# Mutating a minibinder against an archaeal exosome protein

The binder covers a stretch of β-strands and their neighboring loops on an exosome protein from Candidatus Woesearchaeota. This surface mixes aromatic and aliphatic side chains with arginines, and has a lysine-bearing loop and an acidic loop at its edges.

Target: MKLFANNVSLRVFVKEGEDKAKIIETLKSLVSLDLTREKLKIKQDTSGCLKLSPITICTIELIKRRHVHMFLESLFSKFTSEQIQKLFDQAESRLDDQCFFFIRLDKERLMGDEYWITDGGDCFHIRISIAAFPAHKERAISVVREMLEFYNTR

Starting design, a 90-residue helical minibinder: NEEEKEEKLVKLIKEFAKEVEKVFKKNKDAEDEVFEIIKKYFKKLKEEVGVSPEKAKKELVLQLAVVAEKYDGWSTVDQAKERLDKLLKQ

The two are predicted to dock like this:
């Protein structure tokens, strides 16, 4: 089986006054894996400075090949053909110099079970480490497009 | 006193956030510039506020992640954190 991604990182910010339990529930649903069975944990990092608005960053890392595959299969199955085409067309602009590919899902909409790709900051962040060998951006663009075609076949 | 230390901490963290945001506006992959700013404020937090190296690292890395979120700067944050970790090991 061809490897498209080395790992996936998911991240969401919980601002003061937001429903943390609901946001964490939504993050678990996005991952689409039984976290307990798979021995995965959501890491929570909260600011220690009391006078700044408290922000908690919830992060989960998927590093096993099976976890990455299951997540990507689930994720891309939720997108419309138009959304997949958008990611395909924007492959270069969504890649950084370290071959990470970024997708942002609108936070409020995802909490309501709607997968909406956004460029806004109030979102669930998905960072996909693209398995480009060699690790050049041009190769990573090609791998991203192959990945999108692979998971879009159904 | 403790209140004065927290006020100094907040002030420095806000200044740090402003400096790194200026860098991210120009280039989200400007790891070297971001790291130089981290080193600057790591030293300021230790010397001017008196926080431990671990607390200084935690506050700076967390705030860096907050700023970077707006600019897709995740990889720059990870690289800067790794370089800071290496400095702490010496």
């Amino acid at each position: 089986m061809k490897l498209f991604a080395n790992n996936v990182s998911l991240r969401v910010f919980v601002k003061e006054g937001e429903d943390k339990a609901k946001i964490i529930e939504t993050l678990k649903s996005l991952v689409s894996l039984d976290l307990t069975r798979e021995k995965l944990k959501i890491k929570q990092d909260t600011s220690g400075c009391l006078k700044l608005s408290p922000i908690t960053i919830c992060t989960i890392e998927l590093i096993k090949r099976r976890h990455v595959h299951m997540f990507l299969e689930s994720l891309f199955s939720k997108f419309t053909s138009e959304q997949i085409q958008k990611l395909f067309d924007q492959a270069e602009s969504r890649l950084d110099d370290q071959c990470f590919f970024f997708i942002r899902l609108d936070k409020e909409r995802l909490m309501g079970d709607e997968y909406w790709i956004t460029d806004g900051g109030d979102c669930f962040h998905i960072r996909i480490s693209i398995a480009a060998f060699p690790a050049h951006k041009e190769r990573a663009i090609s791998v991203v497009r192959e990945m999108l075609e692979f998971y879009n076949t159904r | 006193n403790e209140e004065e230390k927290e006020e100094k901490l907040v002030k420095l963290i806000k200044e740090f956030a402003k400096e790194v945001e200026k860098v991210f506006k120009k280039n989200k992959d400007a790891e070297d510039e971001v790291f130089e700013i981290i080193k600057k404020y790591f030293k300021k937090l230790k010397e001017e506020v008196g926080v431990s190296p671990e607390k200084a690292k935690k506050e700076l890395v967390l705030q860096l992640a907050v700023v970077a979120e707006k600019y897709d700067g995740w990889s720059t944050v990870d690289q800067a954190k790794e370089r800071l970790d290496k400095l702490l090991k010496q």

Every structure here, and every gain, loss or tie, is a computational estimate rather than a measurement. Each mutant is built from and compared with the incumbent, the best design so far.

## E to W at position 3

Our calculations indicate that this mutation disfavors complex formation. The binder's E3, in helix 1, only grazes the target's K51, and the mutant cannot be placed reliably. Losing a negative charge near that lysine may matter, but so faint a contact explains little.

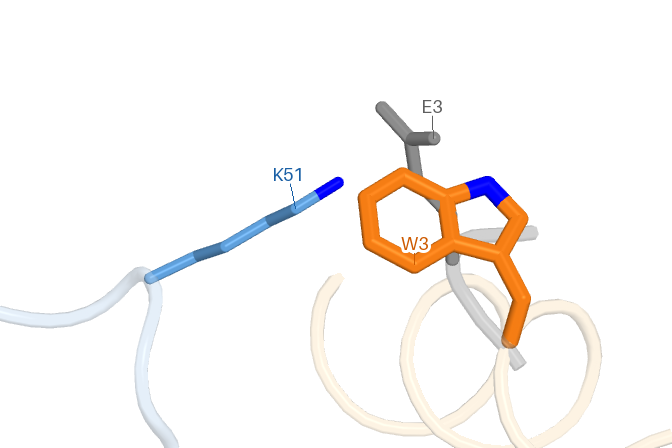
E to W at position 3 beside K51, with the old side chain gray, the new one orange and target residues blue. Only one of the repeated predictions is pictured each time, with dashes for its possible hydrogen bonds; the discussion ignores those that don't recur across predictions.

## E to Q at position 69

Here's the deal with this mutant: it is predicted to bind about the same. In helix 3, the binder's E69 packs on the target's F13, G121 and H125 and forms a salt bridge with R104. Glutamine gives up the bridge but keeps F13 and hydrogen-bonds to G121's backbone, so the charge looks dispensable.

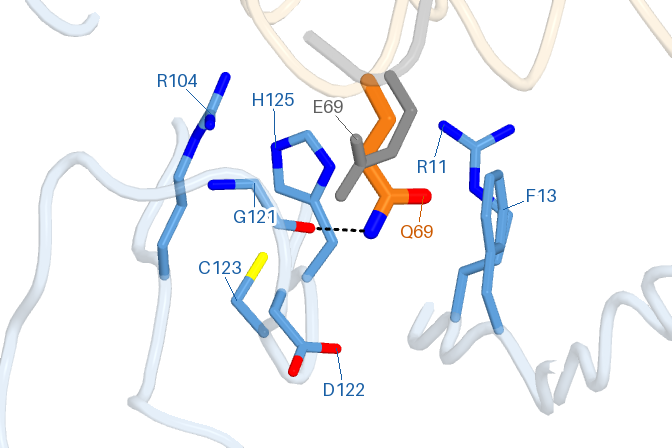
E to Q at position 69, with the target's F13, R104, G121 and H125.

## L to R at position 62, W to E at position 74

Predicted affinity goes down. The binder's L62 in helix 3 rests on target residues D45 to S47, while W74 in helix 4 spreads across S9 to R11, F102, H125 and R127. No dependable pose emerges for the mutant. Both mutations replace nonpolar packing with charge, and either could be responsible.

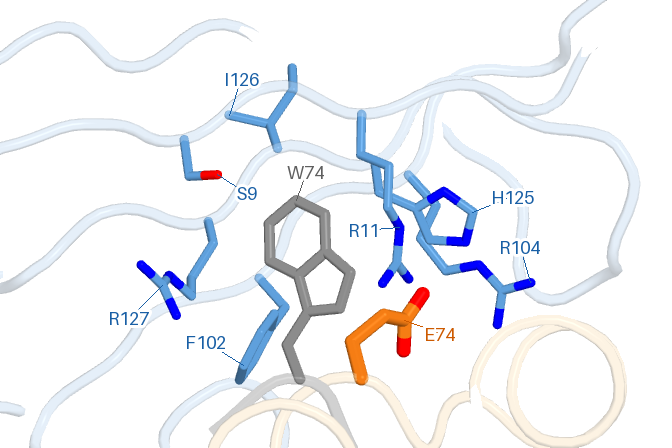
W to E at position 74, with the target's R11, F102, H125 and R127.

## E to H at position 69, S to N at position 75

The calculations rate this pair neutral toward complex formation. Histidine preserves the glutamate's packing without its salt bridge. In helix 4, asparagine keeps serine's contacts with the target's D96 and F100 and adds a hydrogen bond to R127, for no net benefit.

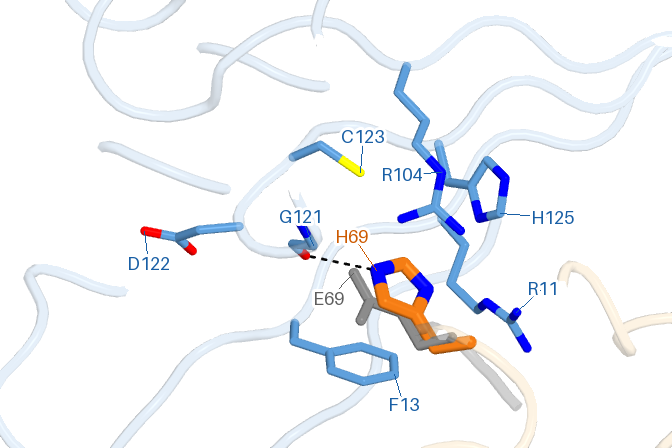
E to H at position 69, with the target's F13, R104, G121 and H125.

## E to W at position 69

The story here is unchanged binding, as modelled. Tryptophan loses the salt bridge but extends its packing to the target's R11, V12 and C123. This position seems to accept very different side chains without rewarding extra bulk.

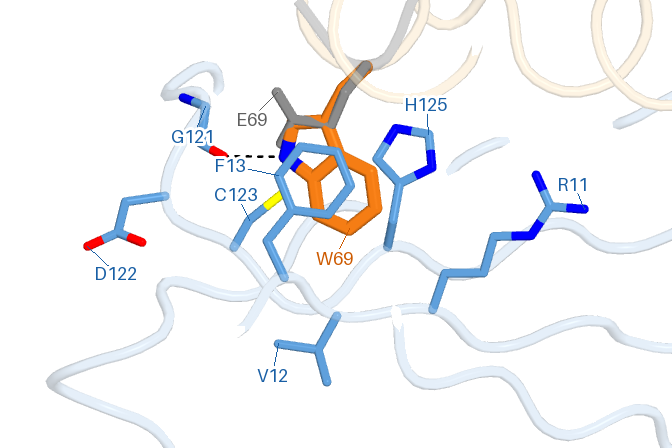
E to W at position 69, with the target's R11, V12, F13 and C123.

## E to D at position 7

Predicted affinity stays the same. Aspartate is a carbon shorter than glutamate, yet still reaches from helix 1 to form the salt bridge with the target's K51.

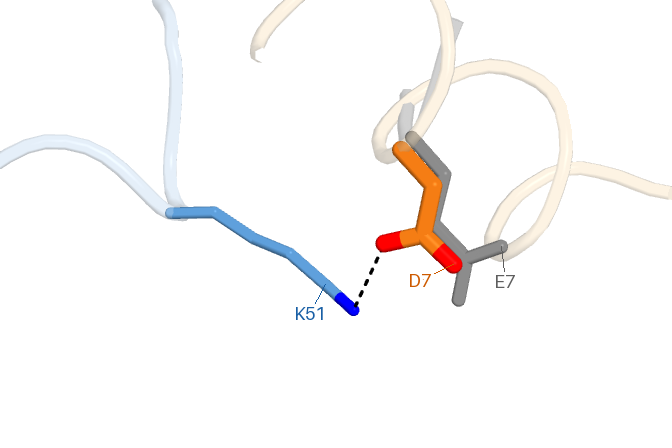
E to D at position 7, beside the target's K51.

## E to Q at position 7, D to Y at position 72

Our calculations find this pair neutral. The binder's Q7 loses the salt bridge to the target's K51. In the loop before helix 4, Y72 trades aspartate's bridge to the target's R104 for packing on F102 and R104. That packing may offset the lost charge pairs.

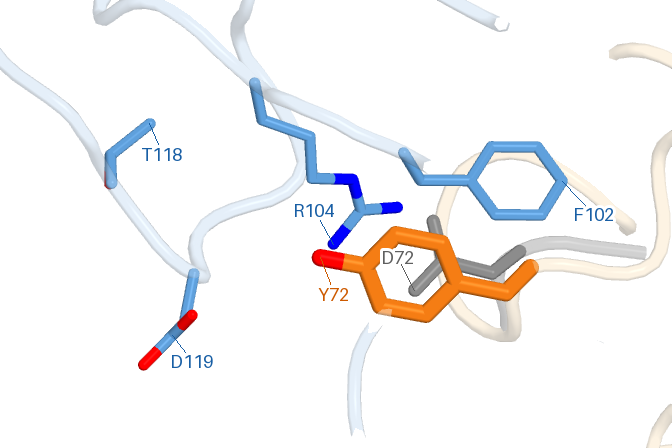
D to Y at position 72, with the target's F102 and R104.

## K to Q at position 70, S to D at position 75

This mutant is expected to bind worse. The binder's K70 in helix 3 only brushes the target's R104, whereas S75 hydrogen-bonds to D96. The new pose is uncertain. Aspartate could repel D96, though the two mutations cannot be judged separately.

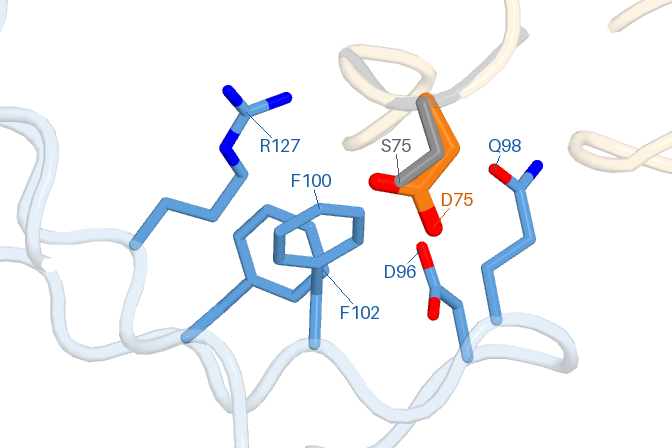
S to D at position 75, laid onto the incumbent's pose near the target's D96, F100 and R127.

## Y to E at position 71

Predicted affinity falls. The binder's Y71, at the end of helix 3, hardly meets the target's R104, yet the mutant finds no convincing placement. The contacts don't explain this; perhaps the ring supports the binder's own fold.

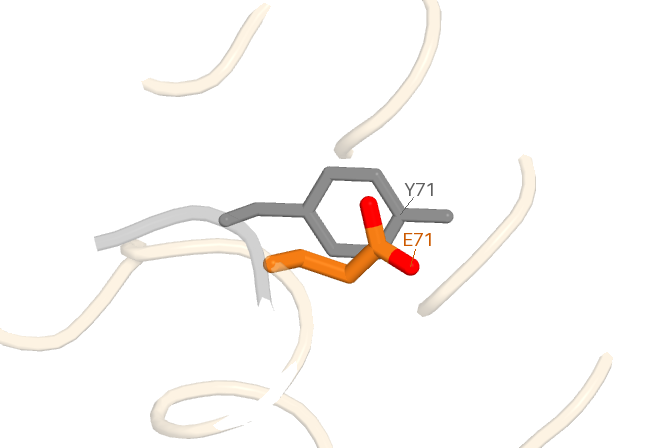
Y to E at position 71, laid onto the incumbent's pose, with no target residue close enough to draw.

## D to E at position 72

The calculations indicate that this mutation disfavors the complex. The binder's D72 pairs with the target's R104, and glutamate leaves the pose unresolved despite carrying the same charge. Since tyrosine was tolerated alongside another mutation, length alone is an unlikely explanation.

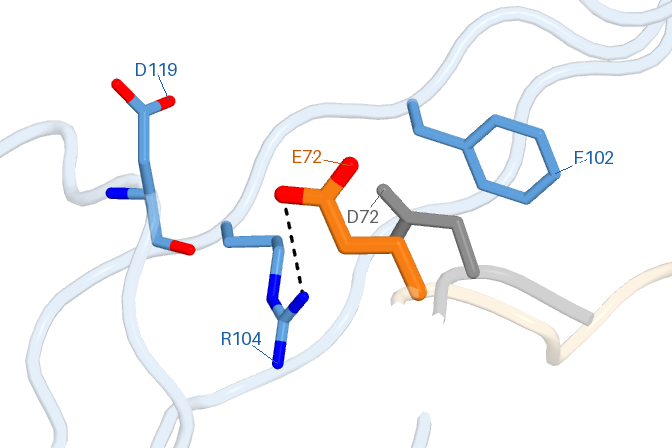
D to E at position 72, with the target's F102, R104 and D119.

## V to R at position 10

The upshot is weaker modelled binding, with no trustworthy pose. The binder's V10 in helix 1 nestles against the target's C49, K51 and L52. A long, positive side chain probably suits neither this nonpolar contact nor the neighboring lysine.

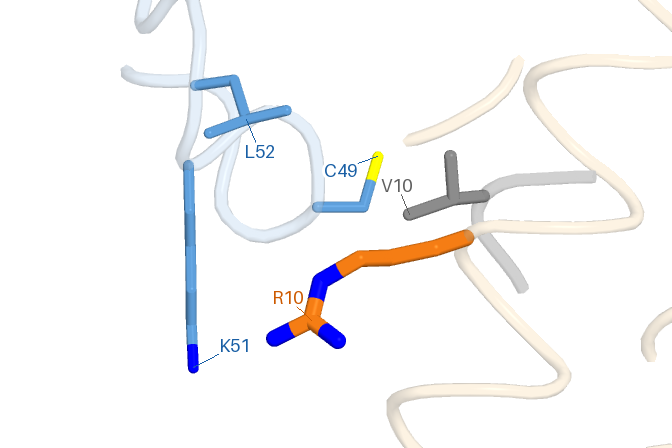
V to R at position 10, with the target's C49, K51 and L52.

## L to I at position 62, S to T at position 75

Predicted affinity rises sharply, and this mutant replaces the starting design as the incumbent. Isoleucine stays on the target's T46 and S47 but leaves D45. Threonine keeps serine's contacts with D96 and F100, adds a hydrogen bond to R127 and packs on Q98. The binder's A65 also meets the target's F13.

Both new side chains branch close to the backbone and may fit more snugly, but neither can take sole credit. Asparagine also reached R127, so that bond alone seems insufficient.

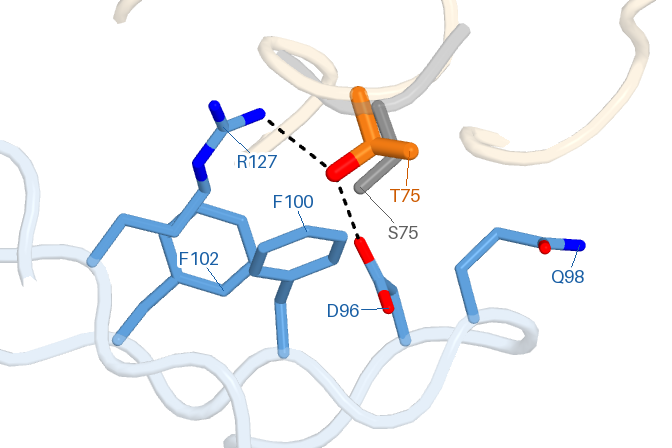
S to T at position 75, with the target's D96, Q98, F100 and R127.

## K to L at position 14

Our calculations show this mutation disfavoring the complex. The binder's K14 in helix 1 lies against the target's L52, which leucine scarcely reaches, and the contact between binder A65 and target F13 disappears. Lysine's long hydrocarbon stem may be the better packing partner.

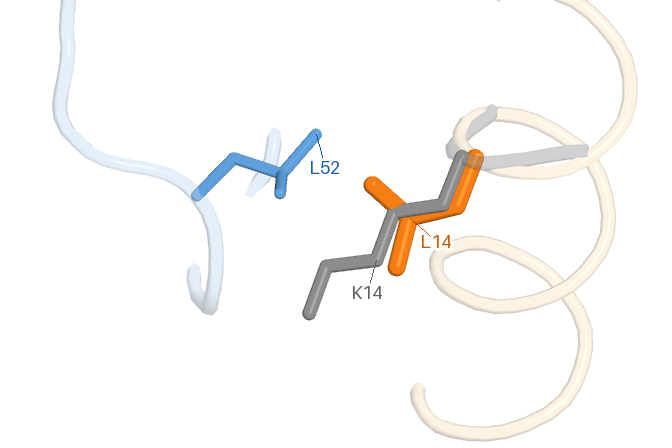
K to L at position 14, beside the target's L52.

## E to R at position 6, D to T at position 78

Here's the verdict: this mutant is predicted to bind worse. In helix 1, arginine loses glutamate's hydrogen bonds to the backbone of the target's L50 and K51. In helix 4, threonine reduces the salt bridge with the target's R127 to a hydrogen bond. Either lost acid could account for the decline.

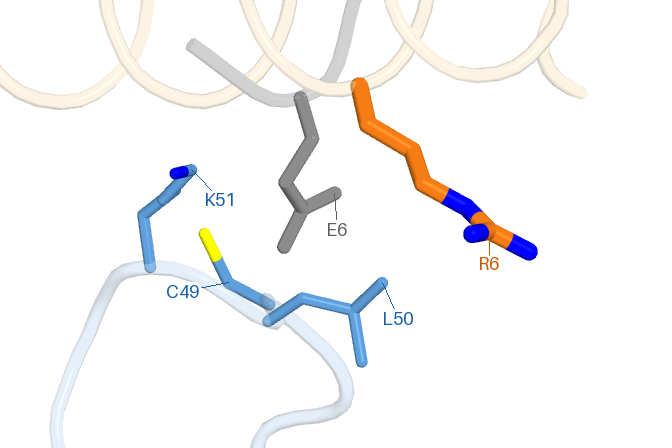
E to R at position 6, with the target's C49, L50 and K51.

## K to M at position 28, D to Y at position 72

Predicted affinity drops. Methionine, in a binder loop, packs on the target's D96 as lysine did, but has no positive charge. Y72 again gives up the salt bridge to the target's R104. Its earlier tolerance casts suspicion on methionine, although the incumbent has since changed.

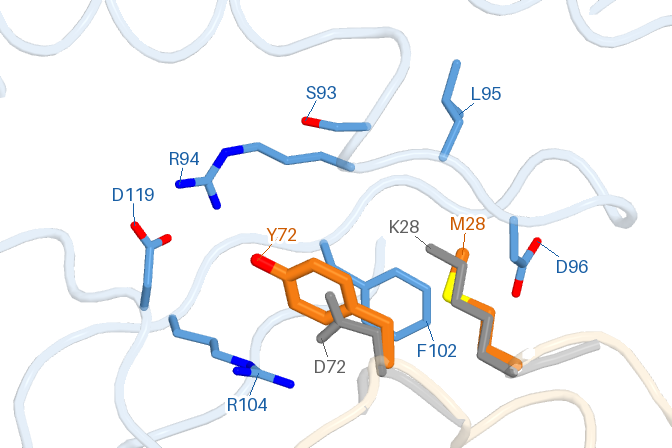
K to M at position 28 and D to Y at position 72, with the target's D96, F102 and R104.

## V to F at position 66

The calculations indicate that this mutation favors the complex, so it is carried forward. From helix 3, phenylalanine keeps valine's packing on the target's F13 and I55 and extends to K15, plausibly covering that patch more fully. Elsewhere, binder K28 gains hydrogen bonds to the backbone of target S93 and L95, while binder E69 releases H125.

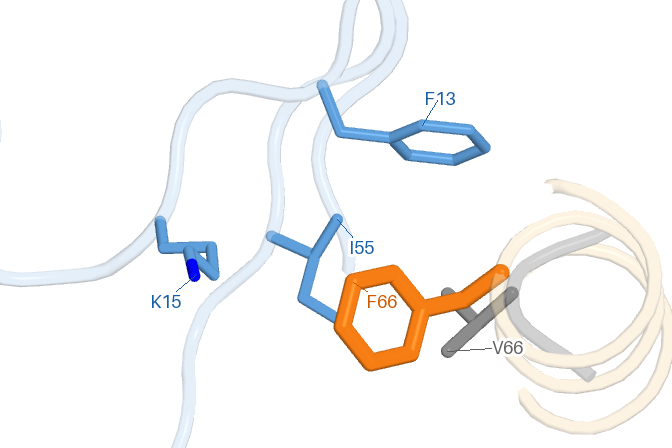
V to F at position 66, with the target's F13, K15 and I55.

## K to R at position 28, K to F at position 55

The deal here is better predicted binding, making this mutant the incumbent. Arginine keeps lysine's hydrogen bonds to the target's S93 and L95, despite lying near positive K137. In helix 3, the binder's F55 settles on the target's G48, where lysine had no lasting contact; glycine's exposed backbone may suit a flat ring. Binder E69 also regains H125 and pairs with R11. The mutations' separate contributions are unknown.

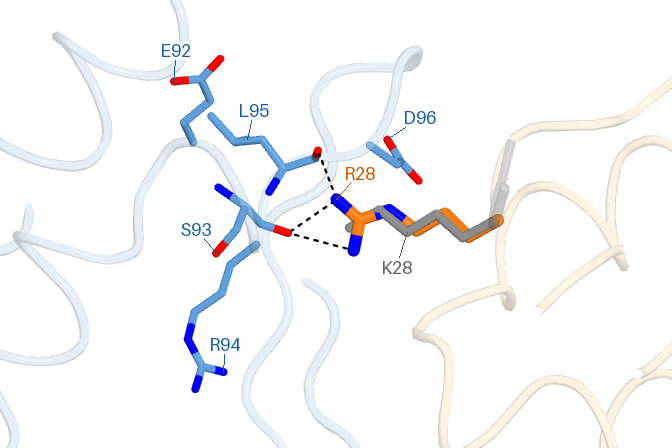
K to R at position 28, with the target's S93, L95 and D96.

## What this target wants

The best design carries R28, F55, I62, F66 and T75. It has a confidently modelled interface and is predicted to bind far better than the start.

Final design: NEEEKEEKLVKLIKEFAKEVEKVFKKNRDAEDEVFEIIKKYFKKLKEEVGVSPEFAKKELVIQLAFVAEKYDGWTTVDQAKERLDKLLKQ

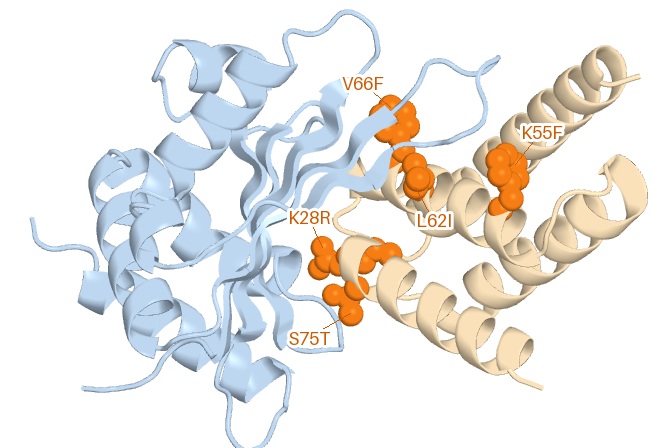
The final complex, with the target pale blue, the binder pale orange and side chains that differ from the start as orange spheres.

The predictions favor nonpolar packing: binder V10 against the target's K51 and L52, F66 over F13 and I55, and W74 across R11, F102 and H125. They also favor binder I62 together with T75, a small hydrogen-bonding residue beside the target's D96 and R127, and binder R28 together with F55.

Around that packing, the predictions favor keeping binder E6 by the target's K51, D72 by R104 and D78 by R127, along with E3, K14 and Y71. Binder positions 7 and 69 look forgiving.

Avoid arginine at binder position 10 and glutamate at 72. Charges at 62, 74 and 75, arginine at 6 and methionine at 28 also look risky, though each appears only in a double mutant.